Working through a three-helix binder against an ANTAR domain, one residue at a time

The hard part of this site is that it is greasy and charged at once. The target is an ANTAR domain-containing protein from Pedococcus bigeumensis, and ANTAR domains are generally known as RNA-binding modules. The surface in question is mostly helical, with leucines, an isoleucine, a methionine and aromatics exposed beside several arginines and a lysine. A binder has to cover the oily part without stranding those charges. Everything below, structures and outcomes alike, is computed by a prediction model; nothing has been tested at the bench.

Target sequence: MRIMNDNRNGSAVSEGDRLIAMATGVLMAWLGMNAPRAEKCLRRIAALMETRPADLALYLVDLAEKEAAAVGRDRADSGDAER
Starting binder: SEEERFQREMRRLARREARGESTPEERARLRRLQERFYAELTDDPAERRILERLMKPILARYAERED

The predicted pose of the binder on its target:
């Protein structure tokens, strides 16, 4: 068994970073925007509210979970067609 | 900066509307500021509509500041 203590702790990914990524994906789906645009919206709204993007992201993820449960199962067809 | 004043004024007016305290003039000013804010995010009316629906609860949740 090989034990690898590499760069895993070099950037202990915060929950905030995960929430921001998730919220960006939610906005992409709801708005039909690409990821850079959706993240810009997230950060612009957070700046307007004087809150951290991670705090706003948490709220959006929670809101999306209610909507996702209502939609049931959405196929994740994230543009895998190369042509 | 002017961007910070813009954001502060939007928050102030949104808080007053949420409390039922806004005057007609304040509501009209809020709408003008909102138009500018949304125009910087999207040109698509469908996207705008979704953003407006999302902004309502967001403003209510986070507009507790005194500024």
């Amino acid at each position: 068994m090989r034990i690898m203590n590499d760069n895993r702790n070099g950037s202990a990914v915060s929950e905030g970073d995960r929430l921001i990524a998730m919220a960006t994906g939610v906005l992409m789906a709801w708005l039909g925007m690409n990821a850079p645009r959706a993240e810009k919206c997230l950060r612009r709204i957070a700046a307007l509210m004087e809150t951290r993007p991670a705090d706003l992201a948490l709220y959006l993820v929670d809101l999306a979970e209610k909507e996702a449960a209502a939609v049931g199962r959405d196929r994740a067809d994230s543009g895998d067609a190369e042509r | 900066s002017e961007e910070e004043r813009f954001q502060r004024e939007m928050r102030r007016l949104a808080r007053r509307e949420a409390r039922g305290e806004s005057t007609p003039e304040e509501r009209a000013r809020l709408r003008r500021l909102q138009e500018r804010f949304y125009a910087e995010l999207t040109d698509d009316p469908a996207e705008r509509r979704i953003l407006e629906r999302l902004m309502k609860p967001i403003l209510a949740r986070y507009a507790e500041r005194e500024d």

The binder is a 67-residue minibinder. In the starting model, its first helix lies near the target's Arg44, Leu48 and Glu50, its second near Arg37, Cys41, Arg44, Ile45 and Leu48, and its third runs from Trp30 and Leu31 across to Met49 and Tyr59. Each candidate below is compared with the best design so far.

The first candidate is Phe37Leu, on helix 2. Phe37 packs against the target's Ile45 and Leu48. When this replacement is introduced into the best design so far, predicted binding to the target declines sharply. The model no longer settles on a placement, so there are no new contacts to read. Leucine is smaller and not aromatic, so it probably covers this greasy patch less well.

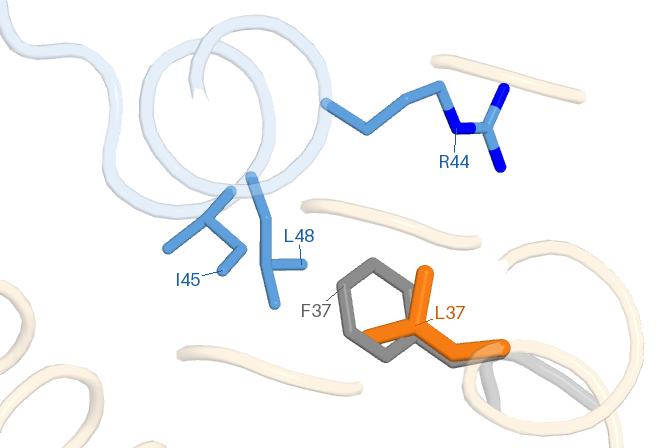
Close-up of Phe37Leu laid onto the earlier design's pose, with the old side chain in gray, the new one in orange and the target's Arg44, Ile45 and Leu48 in blue. These views use one predicted model apiece and draw its polar contacts as dashes; a bond that most other predictions lack is treated as absent in the text.

Next comes Glu3Ser/Arg11Lys, both on helix 1. Glu3 forms a salt bridge with the target's Arg44. Arg11 forms one with Glu50, packs on Leu48 and Glu50, and its side chain hydrogen-bonds to the backbone of Leu48. If the binder takes on this pair, its engagement with the target will likely be badly impaired. No reliable pose comes back. Serine cannot replace Glu3's charge, but the pair alone doesn't show which replacement matters.

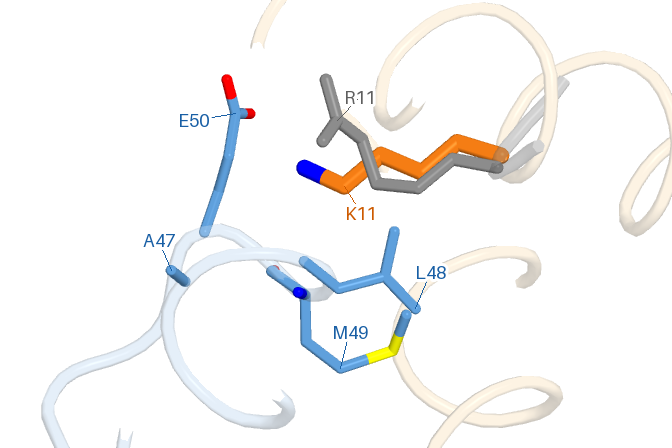
Close-up of Arg11Lys laid onto the earlier design's pose, with the target's Ala47, Leu48, Met49 and Glu50.

Leu51Val changes helix 3, where Leu51 packs against the target's Leu31. Variant Leu51Val on the binder: predicted affinity is far lower than that of the best design so far. The modelled complex is too uncertain to give contacts for Val51. Valine is just as greasy but smaller, so the likely problem is lost reach or filling.

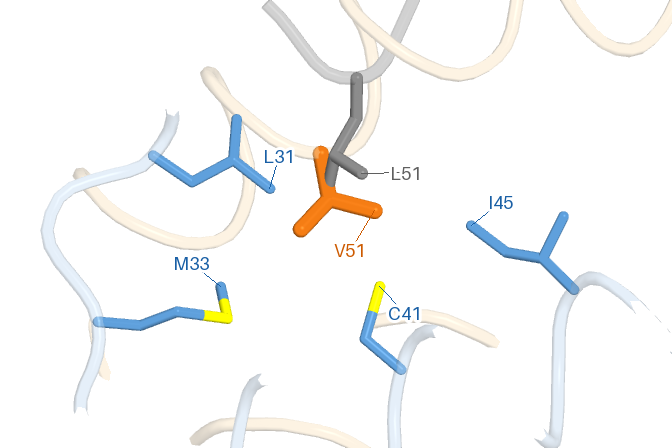
Close-up of Leu51Val, with the target's Leu31, Met33, Cys41 and Ile45.

Glu47Trp is also on helix 3. Glu47 packs on the target's Leu31 and Met33 and makes a salt bridge with Arg37. With Glu47Trp, the binder appears in the model to bind the target much less tightly. Again there is no dependable placement to inspect. Tryptophan is far bulkier than glutamate, and this spot may not have room for it.

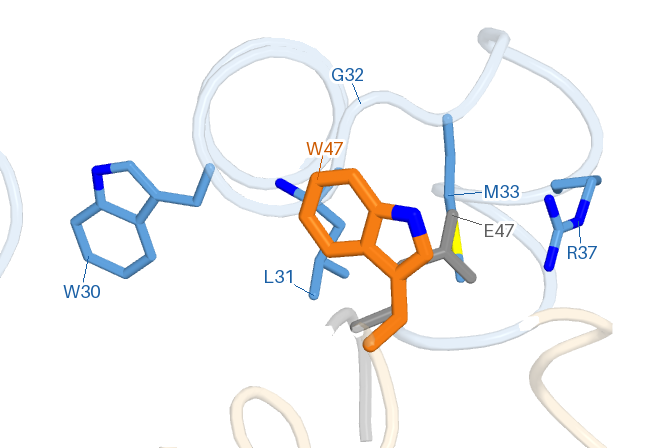
Close-up of Glu47Trp laid onto the earlier design's pose, with the target's Trp30, Leu31, Gly32, Met33 and Arg37.

Arg11Lys now gets a candidate to itself. The arginine it removes has the contacts described earlier, to the target's Leu48 and Glu50. If you make Arg11Lys in this binder, predicted binding to the target goes down by a wide margin. The pose is not resolved with any confidence. Lysine keeps the positive charge, so charge alone does not seem to be enough here.

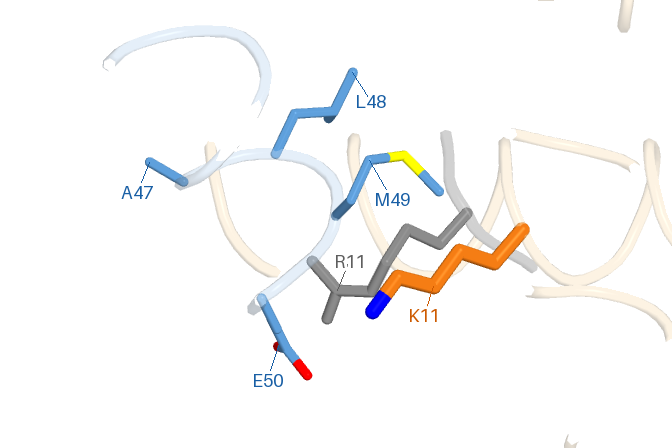
Close-up of Arg11Lys, with the target's Ala47, Leu48, Met49 and Glu50.

Leu41Glu is on helix 2. The side chain of Leu41 packs on the target's Cys41 and Arg44, while its backbone hydrogen-bonds to Arg37. When Leu41Glu is introduced into the best design so far, predicted binding to the target declines, though less drastically than in the candidates above. Glu41 keeps all those contacts and adds a salt bridge with Arg44. Elsewhere, the binder's Tyr62 gains a hydrogen bond to Glu50 but leaves Thr51, and Glu47 loses Met33. The contacts don't settle why this is worse; possibly burying a charge costs more than the salt bridge returns.

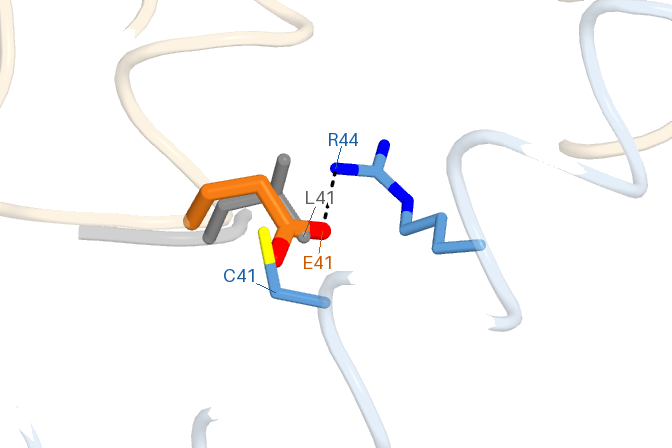
Close-up of Leu41Glu, with the target's Cys41 and Arg44.

Glu40Arg/Leu41Trp alters two neighbors on helix 2. Glu40 sits at the edge, only marginally in contact with the target's Lys40 and Arg44; Leu41 is as just described. If the binder takes on both, its engagement with the target will likely be severely impaired. No trustworthy pose emerges. Arg40 would put positive charge near two positive target residues, a plausible source of repulsion, but the tryptophan could equally be at fault.

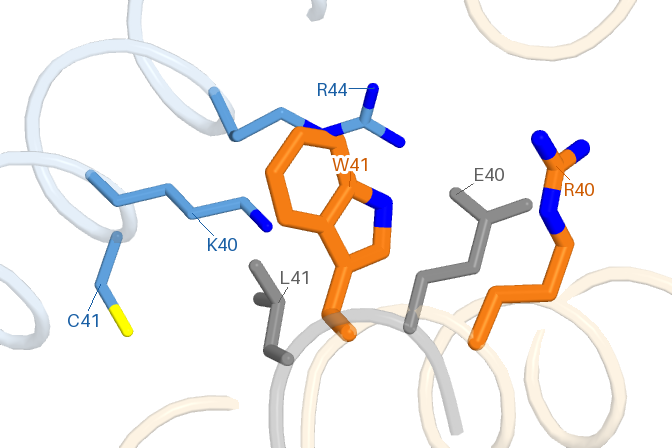
Close-up of Leu41Trp and Glu40Arg laid onto the earlier design's pose, with the target's Lys40, Cys41 and Arg44.

Glu47Asp/Leu59Arg joins two helix 3 positions. Glu47 is the residue near the target's Leu31, Met33 and Arg37, and Leu59 packs on Met49. Variant Glu47Asp/Leu59Arg on the binder: predicted affinity is greatly decreased relative to the best design so far. The model can't place the complex firmly. Arg59 brings charge to a greasy contact, which probably hurts, yet the shorter Asp47 can't be ruled out as a contributor.

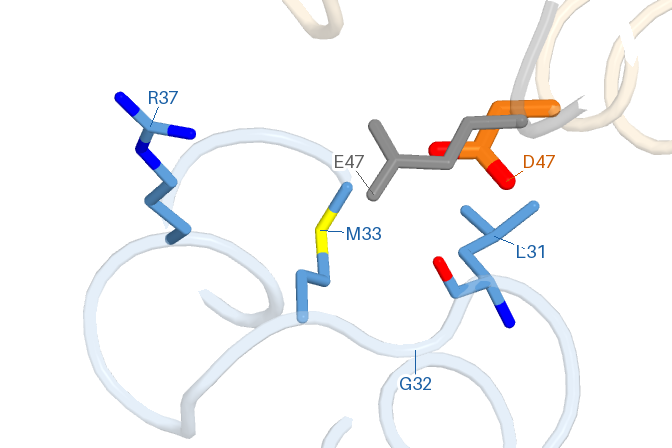
Close-up of Glu47Asp, with the target's Leu31, Gly32, Met33 and Arg37.

Leu41Tyr/Ile50Glu touches helices 2 and 3. Leu41 covers the target's Cys41 and Arg44, and Ile50 packs on Trp30 and Leu31. With both replacements, the binder appears in the model to bind the target far less tightly. The interface can't be read with confidence. A charged Glu50 facing tryptophan and leucine looks unfavorable, but the two effects are not separated.

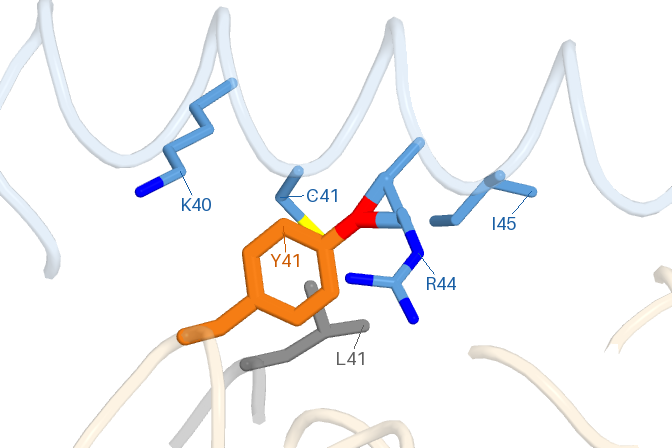
Close-up of Leu41Tyr, with the target's Lys40, Cys41, Arg44 and Ile45.

Arg11Tyr/Ile50Val pairs a helix 1 position with a helix 3 position. Arg11 holds the target's Leu48 and Glu50, and Ile50 packs on Trp30 and Leu31. If you make both in this binder, predicted binding to the target stays about where it was, so the pair is not carried forward. Tyr11 gives up the polar contacts and packs on Met49 instead, while Val50 still reaches Trp30 and Leu31. Greasy contact from the tyrosine may make up for the lost salt bridge.

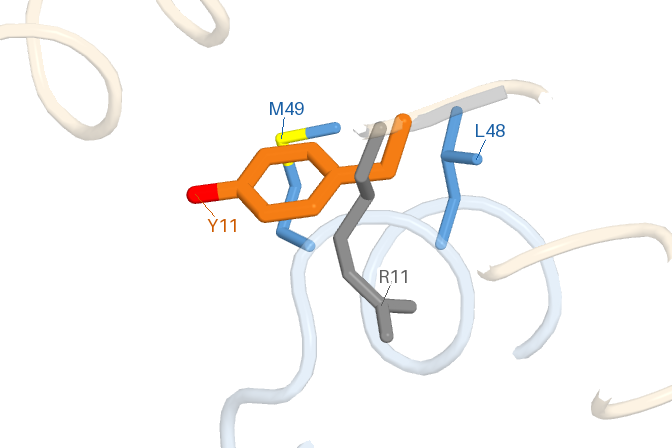
Close-up of Arg11Tyr with the old binder laid onto the new pose, with the target's Leu48 and Met49.

Leu41His is a single replacement at the helix 2 position beside the target's Cys41 and Arg44. When it is introduced into the best design so far, predicted binding to the target declines steeply. No clear pose is available. Histidine is more polar than leucine and probably suits this packing role poorly.

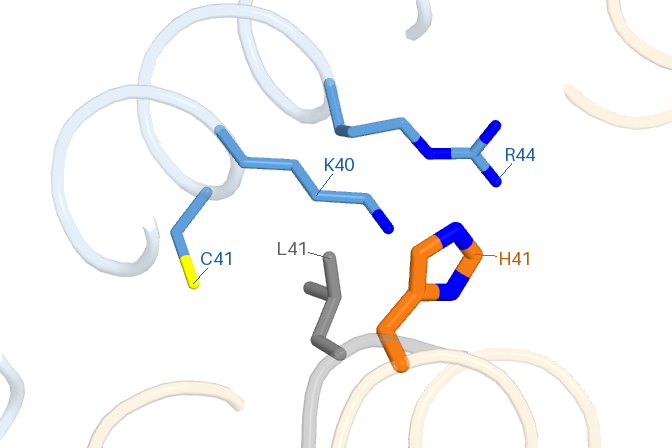
Close-up of Leu41His laid onto the earlier design's pose, with the target's Lys40, Cys41 and Arg44.

Met10Ile/Glu47Gln covers helices 1 and 3. Met10 packs on the target's Leu48; Glu47 packs on Leu31 and Met33 and pairs with Arg37. If the binder takes on both, its engagement with the target will likely be enhanced, and both are carried forward. Ile10 keeps Leu48. Gln47 keeps its packing and trades the salt bridge for a side-chain hydrogen bond to the backbone of Leu31. That neutral polar contact may suit the spot, but the gain belongs to the pair.

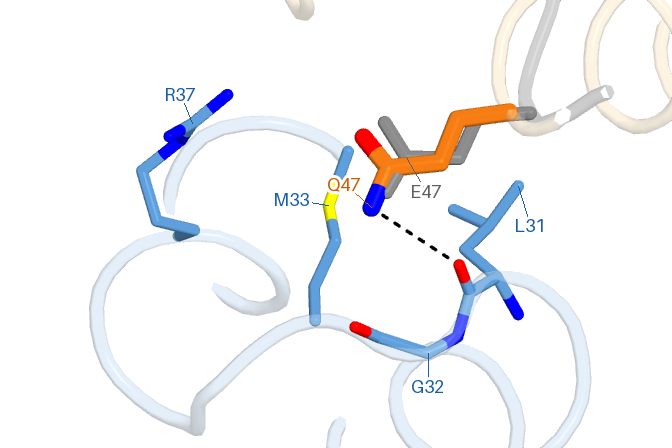
Close-up of Glu47Gln, with the target's Leu31, Gly32, Met33 and Arg37.

Gln7Phe is on helix 1, where Gln7 now packs on the target's Leu48. Variant Gln7Phe on the binder: predicted affinity is increased relative to the best design so far, and the replacement is kept. Phe7 packs on both Ala47 and Leu48. A large greasy ring is likely a better match for these residues than a polar amide.

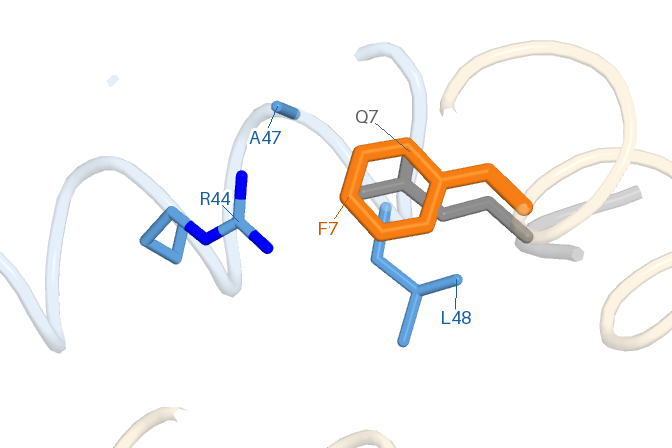
Close-up of Gln7Phe, with the target's Arg44, Ala47 and Leu48.

Tyr62Phe removes a single hydroxyl near the end of helix 3. Tyr62 packs on the target's Met49 and hydrogen-bonds to Glu50. With Tyr62Phe, the binder appears in the model to bind the target more tightly, and Phe62 stays in. It gives up the hydrogen bond but packs on Met49, Thr51, Asp55, Leu56 and Tyr59. The less polar ring probably settles more easily into this mostly greasy pocket.

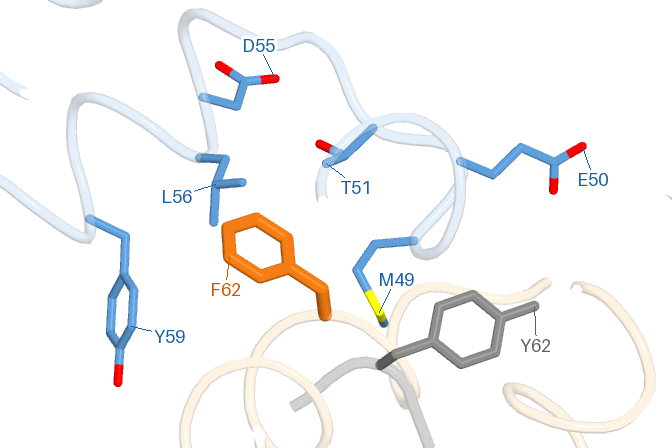
Close-up of Tyr62Phe, with the target's Met49, Glu50, Thr51, Asp55, Leu56 and Tyr59.

Glu3Asp/Phe62Tyr shortens the acid on helix 1 and puts the hydroxyl back on helix 3. Glu3 pairs with the target's Arg44, and Phe62 has the broad contacts just listed. If you make both in this binder, predicted binding to the target goes down. Asp3 keeps its salt bridge, while Tyr62 retains only Met49, and Gln47 loses its packing on Leu31. The narrower contact at position 62 is the likelier cause, though Asp3 isn't excluded.

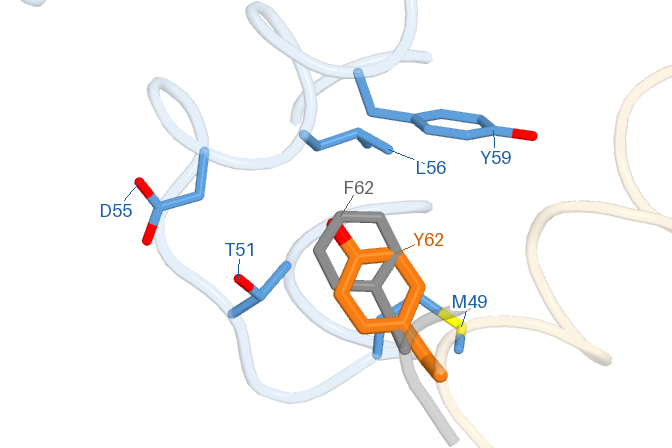
Close-up of Phe62Tyr, with the target's Met49, Thr51, Asp55, Leu56 and Tyr59.

Leu59Pro is a single replacement within helix 3, where Leu59 packs on the target's Met49. When it is introduced into the best design so far, predicted binding to the target declines drastically. Pro59 has no steady contact, Ile58 loses Ile45 and Leu56, and Phe62 loses Tyr59. Proline disrupts helices, which would plausibly disturb its neighbors too.

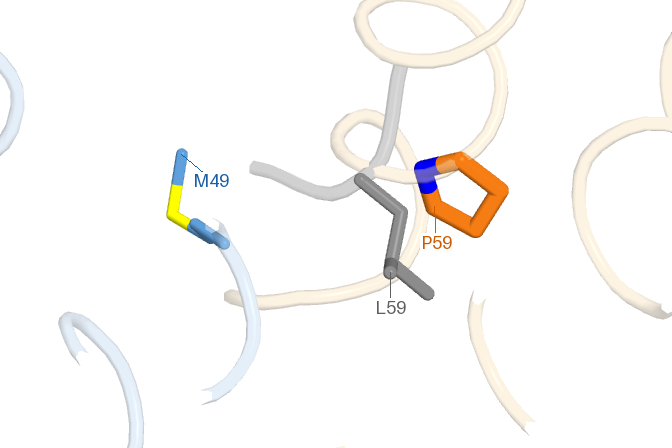
Close-up of Leu59Pro, with the target's Met49.

The best design overall therefore carries Gln7Phe, Met10Ile, Glu47Gln and Tyr62Phe, and is predicted to bind far better than the starting binder.

Final binder: SEEERFFREIRRLARREARGESTPEERARLRRLQERFYAELTDDPAQRRILERLMKPILARFAERED

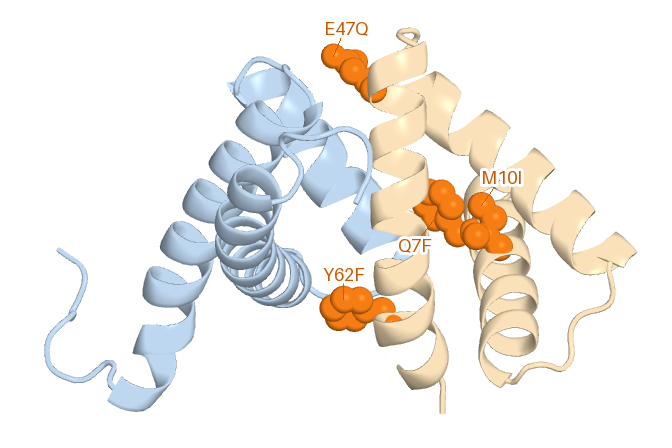
The whole final complex, with the target in pale blue, the binder in pale orange and the side chains that differ from the start as orange spheres.

So what does this target want from a binder? The predictions favor greasy side chains across the middle. That means aromatics at 7, 37 and 62, with phenylalanine ahead of tyrosine at 62, and leucine at 41, 51 and 59. Every replacement tried at 41 did worse, two of them alone and two alongside other changes. Position 50 seems to accept isoleucine or valine, while glutamate there appeared only in a failing pair.

Around that core, a few polar contacts look useful. An acid at 3 can pair with the target's Arg44. Arginine at 11 reaches Leu48 and Glu50; lysine is a poor stand-in, though tyrosine held level when paired with Ile50Val. At 47, glutamine looks promising, with its credit shared with isoleucine at 10, and tryptophan is best avoided. The predictions also argue against proline within helix 3, and advise caution about placing positive charge beside the target's Lys40 and Arg44.